Mutating a nanobody against a putative homing endonuclease

The starting design was a 114-residue nanobody that found no reliable position on its target, a putative homing endonuclease from a viral metagenome. All structures and outcomes here came from computational predictions assessed at the interface, not from measurement.

Target: MEDNDFNSWLAGFWEGEGCISKRKNGTGYVVRISQSLCPGRNVEEMMKKIKNIFGGNITEMKYEKYKTSLLWSIGNRRDVLKFIDTIYLYCQFRNKQLAEALIHYKKYSKYNVYPKRKKEKKIICKDMSNVWEYIRQLIYA

Starting nanobody: QVQLQESGGGLVQAGGSLRLSCAASGSISNVLAAGWYRQAPGKQREFVAISFGSYTYYAGSVKGRFTISRDNAKNTVYLQMNSLEPEDTAVYYCNVDKSLREYWGQGTQVTVSA

In silico complex, binder last:
């Protein structure tokens, strides 16, 4: 399988199921992909493949009234930039969000001092009808 | 491997214009980002402008006066600098990101006299 085929597929998958968001403390960006566990899909295997390539964490998200979902995320400078570099040329709808993250890291490189940051908290989905909306509210609020 | 060489710097009076060029030894059509930074004596190197895909961004102090562009056929990145002020005096550096590797030019001096 050619890497271009996987990267093109990943770009589409991320554009549909994922996000990239600035941390509330302003120190960087987090890339996420979330997918519900469903019969007939190899969601766990897919998430493990993404983690093997880009690193990061896979978190199981369980809600009382909803199907279990897996959340893959990366948040350090190196991993986020690798992800952007891999998928950017294949993305069609969310290129601006990727560009904003890259520009942030270029602006706050070794030539600018980052604000002193607090420890990053893991995102915990408590009670929401839309996992991505809840995550966005926690990051942005 | 990419090697970068800046040119077009020099001495200019306030209000004048200069065009900086950054010639690359390899193709830049597939680079992720190309940009310009500057460093005045005794100060940290600071961001000036960046080109990323179809997007451009500028430092607030130069927005509206400076324009970054690329010519992929010539493997060259440009910085058009208009309405120059003495505060723009610095060594200007070209920067290219390719395959998660940063490449820097040697710098070109721009001096703006009052």

Residues are numbered sequentially along each chain, not by an antibody scheme. Each trial was made on the best design so far, the template.

1. Applied to this binder, L32M in CDR1 was predicted to be highly beneficial for binding. The nanobody now had a defined pose, with Met32 against Ile84, Asp85, Tyr88 and Leu102 on the target's helices. Unbranched, flexible methionine probably fitted this largely hydrophobic patch better than leucine. This became the template.

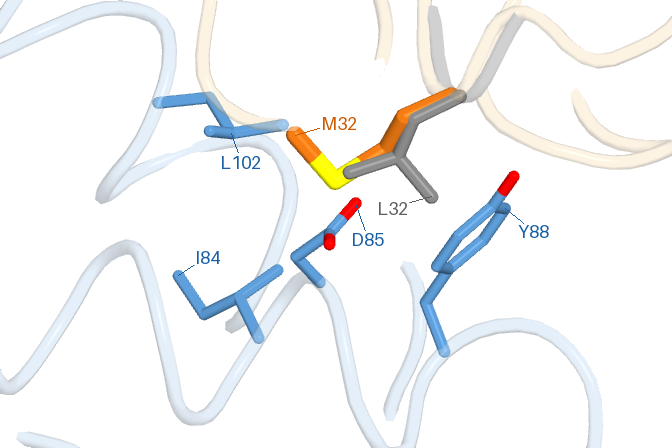
L32M by target Ile84, Asp85, Tyr88 and Leu102, with the old binder overlaid on the new pose (old side chain gray, new orange, target residues blue). The close-ups each come from a single predicted structure, whose polar contacts are dashed; only those that persist from model to model count as bonds in the text.

2. With D97Y in CDR3, predicted binding came out far weaker than for the template. Asp97 had formed a salt bridge with target Lys106, and with tyrosine no convincing pose remained. A bulky neutral ring was presumably a poor partner for that lysine.

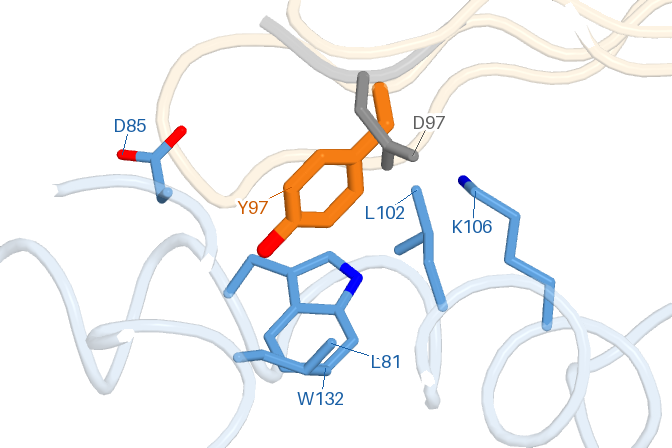
D97Y with target Leu81, Asp85, Leu102 and Lys106.

3. V31A with E102D appeared beneficial to modelled binding, and both were kept. Binder position 31 only grazed target Tyr88 either way. In CDR3, Glu102 had skimmed target Arg77, Lys106 and Ser109, whereas Asp102 made a salt bridge to Lys106 and a hydrogen bond to Ser109. The shorter acid may have placed its charge better, though neither mutation was tested alone.

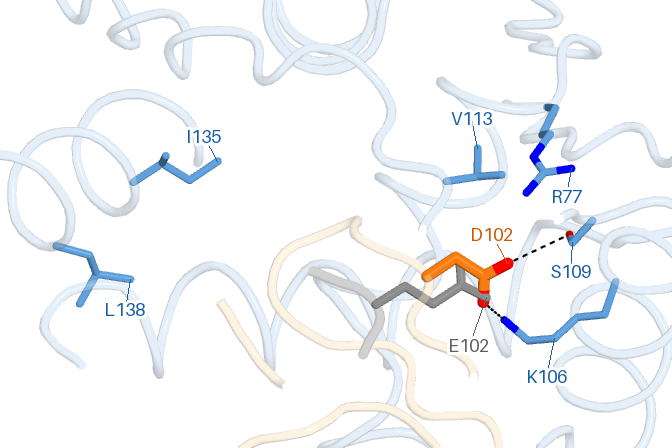
E102D with target Arg77, Lys106 and Ser109.

4. Under the M32L reversion, the interaction was expected to be strongly disfavoured. Leucine kept target Asp85 and Leu102 but lost Ile84 and Tyr88. The nanobody shifted, parting its framework residues Tyr37 and Phe47 from target Lys106 and Ile103. This suggested that spanning the patch took methionine's reach.

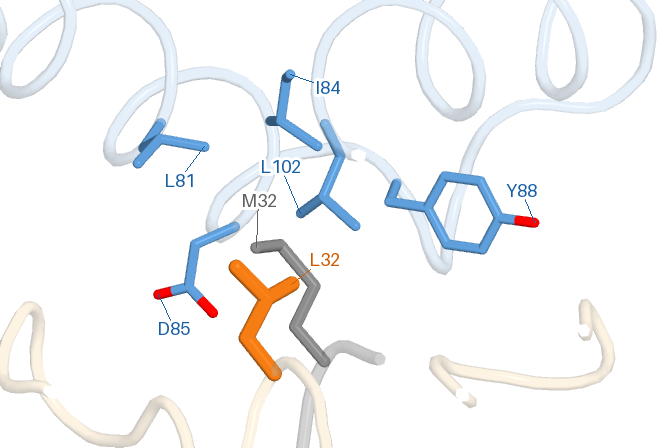
M32L with target Ile84, Asp85, Tyr88 and Leu102.

5. Applied together, A31S and Y103G were predicted to be very detrimental to binding, leaving no settled pose. Ala31 had only brushed target Tyr88, and Tyr103 had no steady partner, so the contacts did not explain this. Glycine may have loosened the base of CDR3.

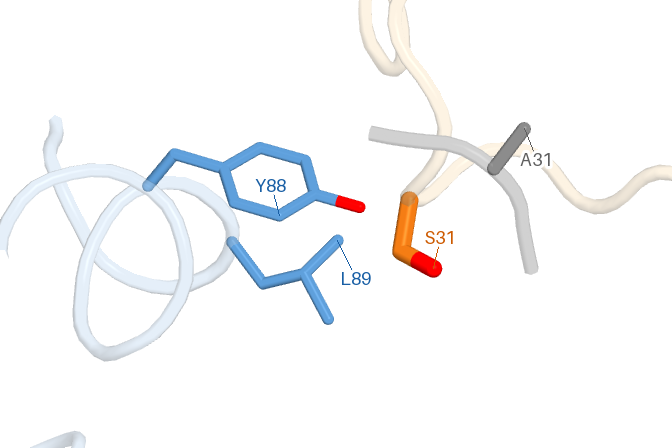
A31S overlaid on the template's pose, near target Tyr88 and Leu89.

6. With D97N, computed binding came out much weaker than the template's. The salt bridge to target Lys106 dwindled to a marginal contact, and binder Ile50 left target Leu102. Asparagine is about the size of aspartate, so a side chain this short apparently needed charge to hold the lysine.

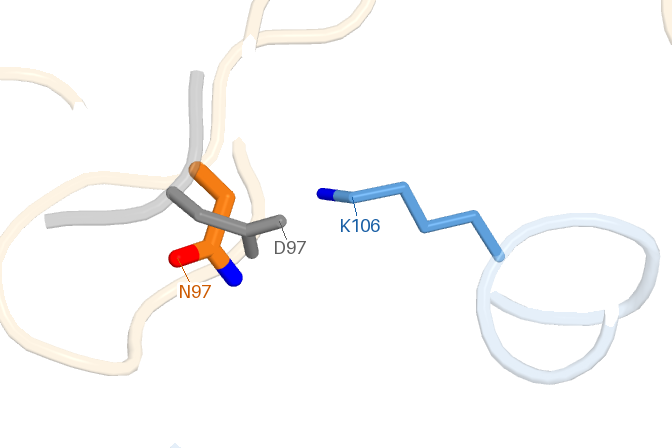
D97N beside target Lys106.

7. I50L with F52R, both in CDR2, appeared severely detrimental to predicted binding, and no reliable pose emerged. Ile50 had rested on target Leu102 and Ile103, while Phe52 had covered target Ile84, Tyr88, Leu98, Ala99 and Leu102. Putting a charge into that greasy surface was the likelier problem, but the two effects were not separated.

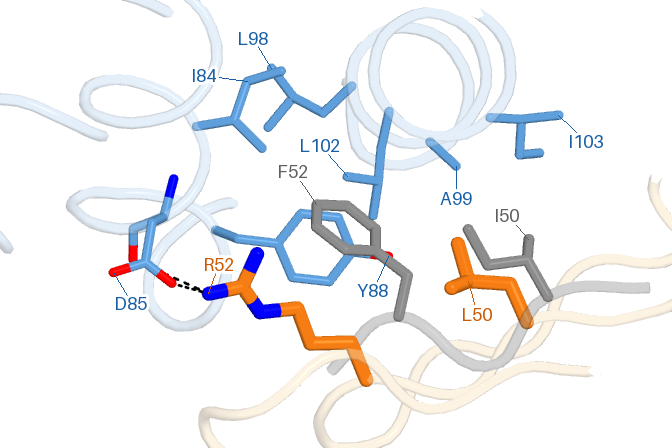
I50L and F52R with target Ile84, Tyr88, Leu98, Ala99, Leu102 and Ile103.

8. In the variant carrying Y57I and R101Y, the modelled interaction was disfavoured. In CDR2, Ile57 kept tyrosine's contact with target Ile103 but lost Lys96, perhaps for want of a ring to lie along the lysine. Binder position 101 merely traded a faint touch on target Pro115 for one on Arg117, though it too could have contributed.

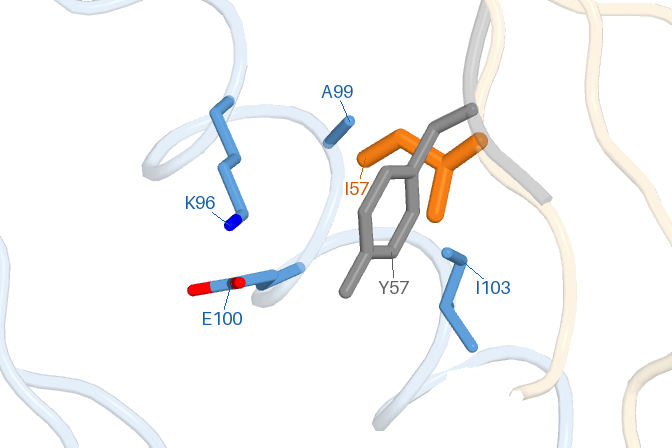
Y57I with target Lys96, Ala99, Glu100 and Ile103.

9. Applied to the template, Y103L was predicted to be detrimental to binding. Neither side chain contacted the target steadily, yet the pose moved. Binder Tyr37 and Tyr57 gained hydrogen bonds to the target's Lys106 backbone and Lys107, respectively, while binder Phe47 slipped off target Ile103 and Ile50 exchanged target Leu102 for Lys106. Tyr103 may have supported the interface indirectly.

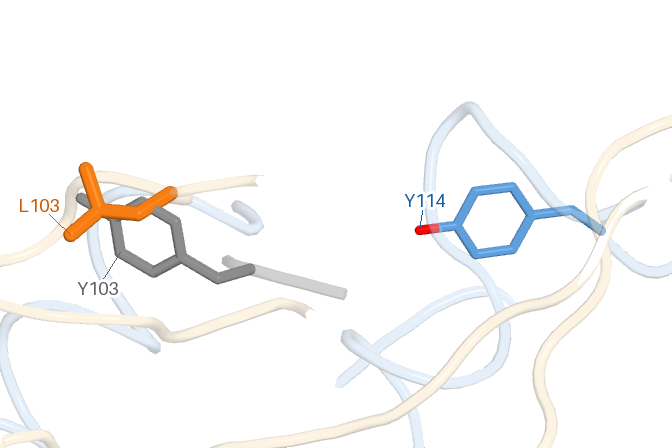
Y103L with target Tyr114.

10. With Y57W and D97Q, predicted binding came out stronger, making this the new template. Trp57 lay on target Asn95, Lys96 and Ala99, giving up Ile103. Gln97 replaced the salt bridge to target Lys106 with a hydrogen bond and packing, perhaps reaching where asparagine could not. Elsewhere in CDR3, Ser99 gained a hydrogen bond to target Asp85, Leu100 moved from that residue onto target Leu81, and Asp102 added a salt bridge to target Arg77. The credit belonged to the pair.

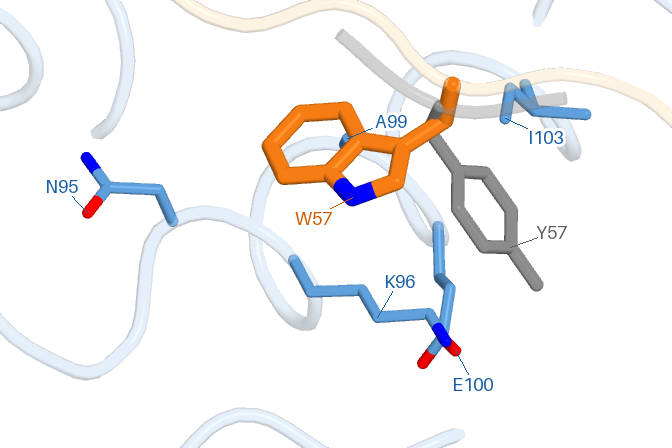
Y57W with target Asn95, Lys96, Ala99 and Ile103.

11. A33S with Y55I appeared detrimental to computed binding. Ser33 grazed target Lys106 as well as Leu102, and Ile55 added target Lys96 to its contact with Asn95. However, binder Trp57 swapped target Asn95 for Glu100, and the binder's own Asn95 lost its hydrogen bond to target Lys106. Those disturbances may have outweighed the additions.

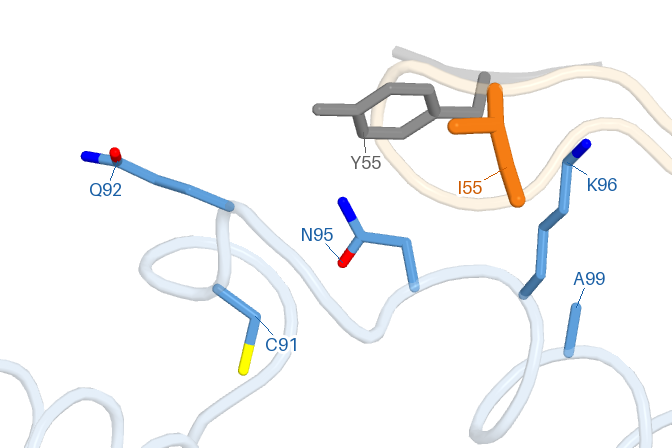
Y55I with target Gln92, Asn95 and Lys96.

12. Under L100E, the interaction was predicted to be heavily disfavoured, and the nanobody had no dependable placement. Leu100 had nestled among target Arg78, Leu81 and Lys82. Two basic neighbours might seem to invite an acid, but their aliphatic stems and Leu81 probably offered a hydrophobic seat instead.

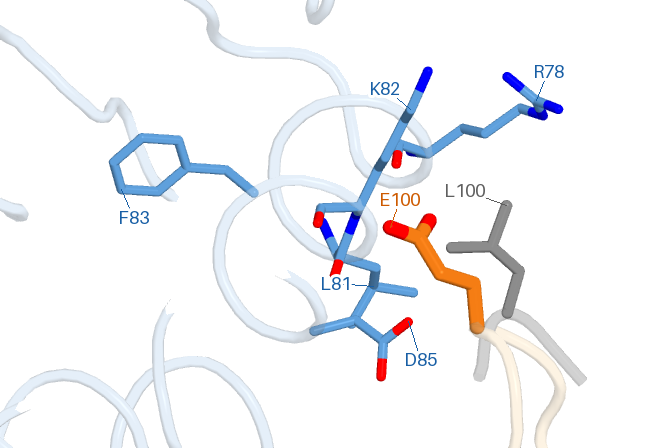
L100E overlaid on the template's pose, by target Arg78, Leu81, Lys82 and Asp85.

13. Applied jointly, G35A and D102F were predicted to be very harmful to binding, with no clear pose. Gly35 had made no steady target contact, but Asp102 had bridged target Arg77 and Lys106, which phenylalanine cannot do. That loss was a plausible cause, although the added methyl at binder position 35 could also have mattered.

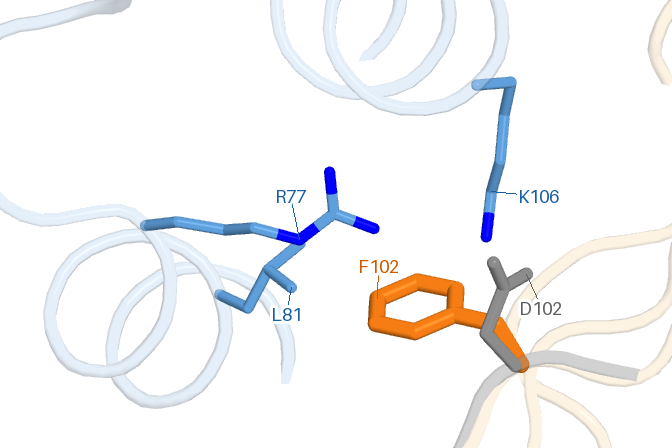
D102F overlaid on the template's pose, by target Arg77, Leu81 and Lys106.

14. With F52V and D102W, modelled binding came out far weaker, and the pose became uncertain. Valine was probably too small to cover Phe52's broad footprint, including target Ile84, Tyr88 and Leu102, while tryptophan could not form the salt bridges to target Arg77 and Lys106. Either loss might have sufficed.

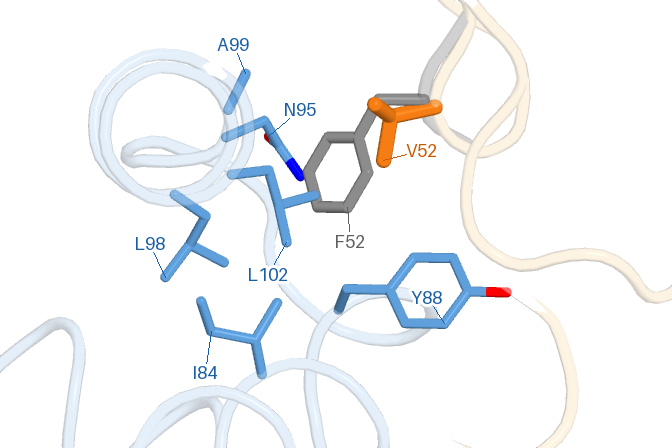
F52V overlaid on the template's pose, among target Ile84, Tyr88, Asn95, Leu98, Ala99 and Leu102.

15. M32F appeared highly detrimental to predicted binding. Methionine's packing on target Ile84, Asp85, Tyr88 and Leu102 gave way to no trustworthy pose at all. Taken with leucine, the rigid ring suggested that this site selected for shape as well as hydrophobicity.

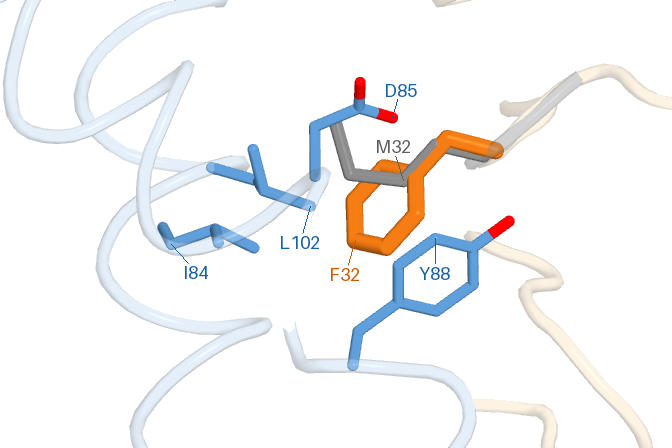
M32F overlaid on the template's pose, by target Ile84, Asp85, Tyr88 and Leu102.

16. Under W57Q with Q97D, the interaction was expected to be disfavoured. Gln57 only skimmed the helix where tryptophan had packed, though binder Tyr55 picked up target Lys96 and Ala99. Asp97 restored the salt bridge to target Lys106, but binder Ser99 lost its hydrogen bond to target Asp85, and Leu100 slid from target Leu81 back to Asp85. The recovered charge pair apparently did not compensate.

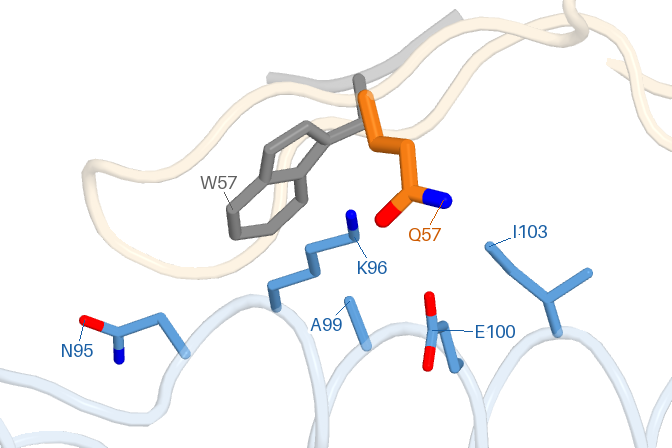
W57Q with target Asn95, Lys96, Ala99, Glu100 and Ile103.

The best design came from trial 10 and carried V31A, L32M, Y57W, D97Q and E102D. It was predicted to bind far better than the start, with moderate confidence in its interface.

Final nanobody: QVQLQESGGGLVQAGGSLRLSCAASGSISNAMAAGWYRQAPGKQREFVAISFGSYTWYAGSVKGRFTISRDNAKNTVYLQMNSLEPEDTAVYYCNVQKSLRDYWGQGTQVTVSA

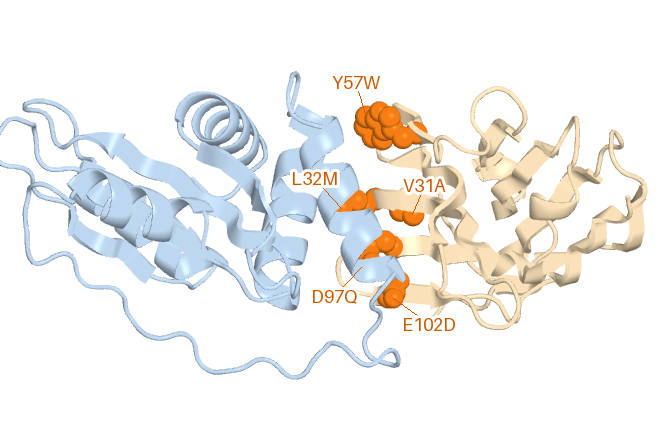
The final complex, with the target pale blue, the binder pale orange and side chains differing from the start as orange spheres.

Against this target, the predictions favoured a hydrophobic core flanked by polar contacts. The target's patch around Ile84, Tyr88 and Leu102 was best served by a flexible methionine at binder position 32 alongside the ring of Phe52. Binder Phe47 and Ile50 covered target Ile103, aromatics at 55 and 57 lay around target Asn95, and a nonpolar Leu100 sat on target Leu81. Target Lys106 was the polar hub, held by binder Tyr37 and Trp104, hydrogen bonds from binder Asn95 and Gln97, and a short acid at 102 that also reached target Arg77.

In the binder, the predictions argued against leucine or phenylalanine at 32, asparagine or tyrosine at 97, an acid at 100, and replacing Tyr103 despite its lack of steady contacts. On the weaker evidence of paired mutations, they also favoured keeping the rings at 52, 55 and 57 and the negative charge at 102.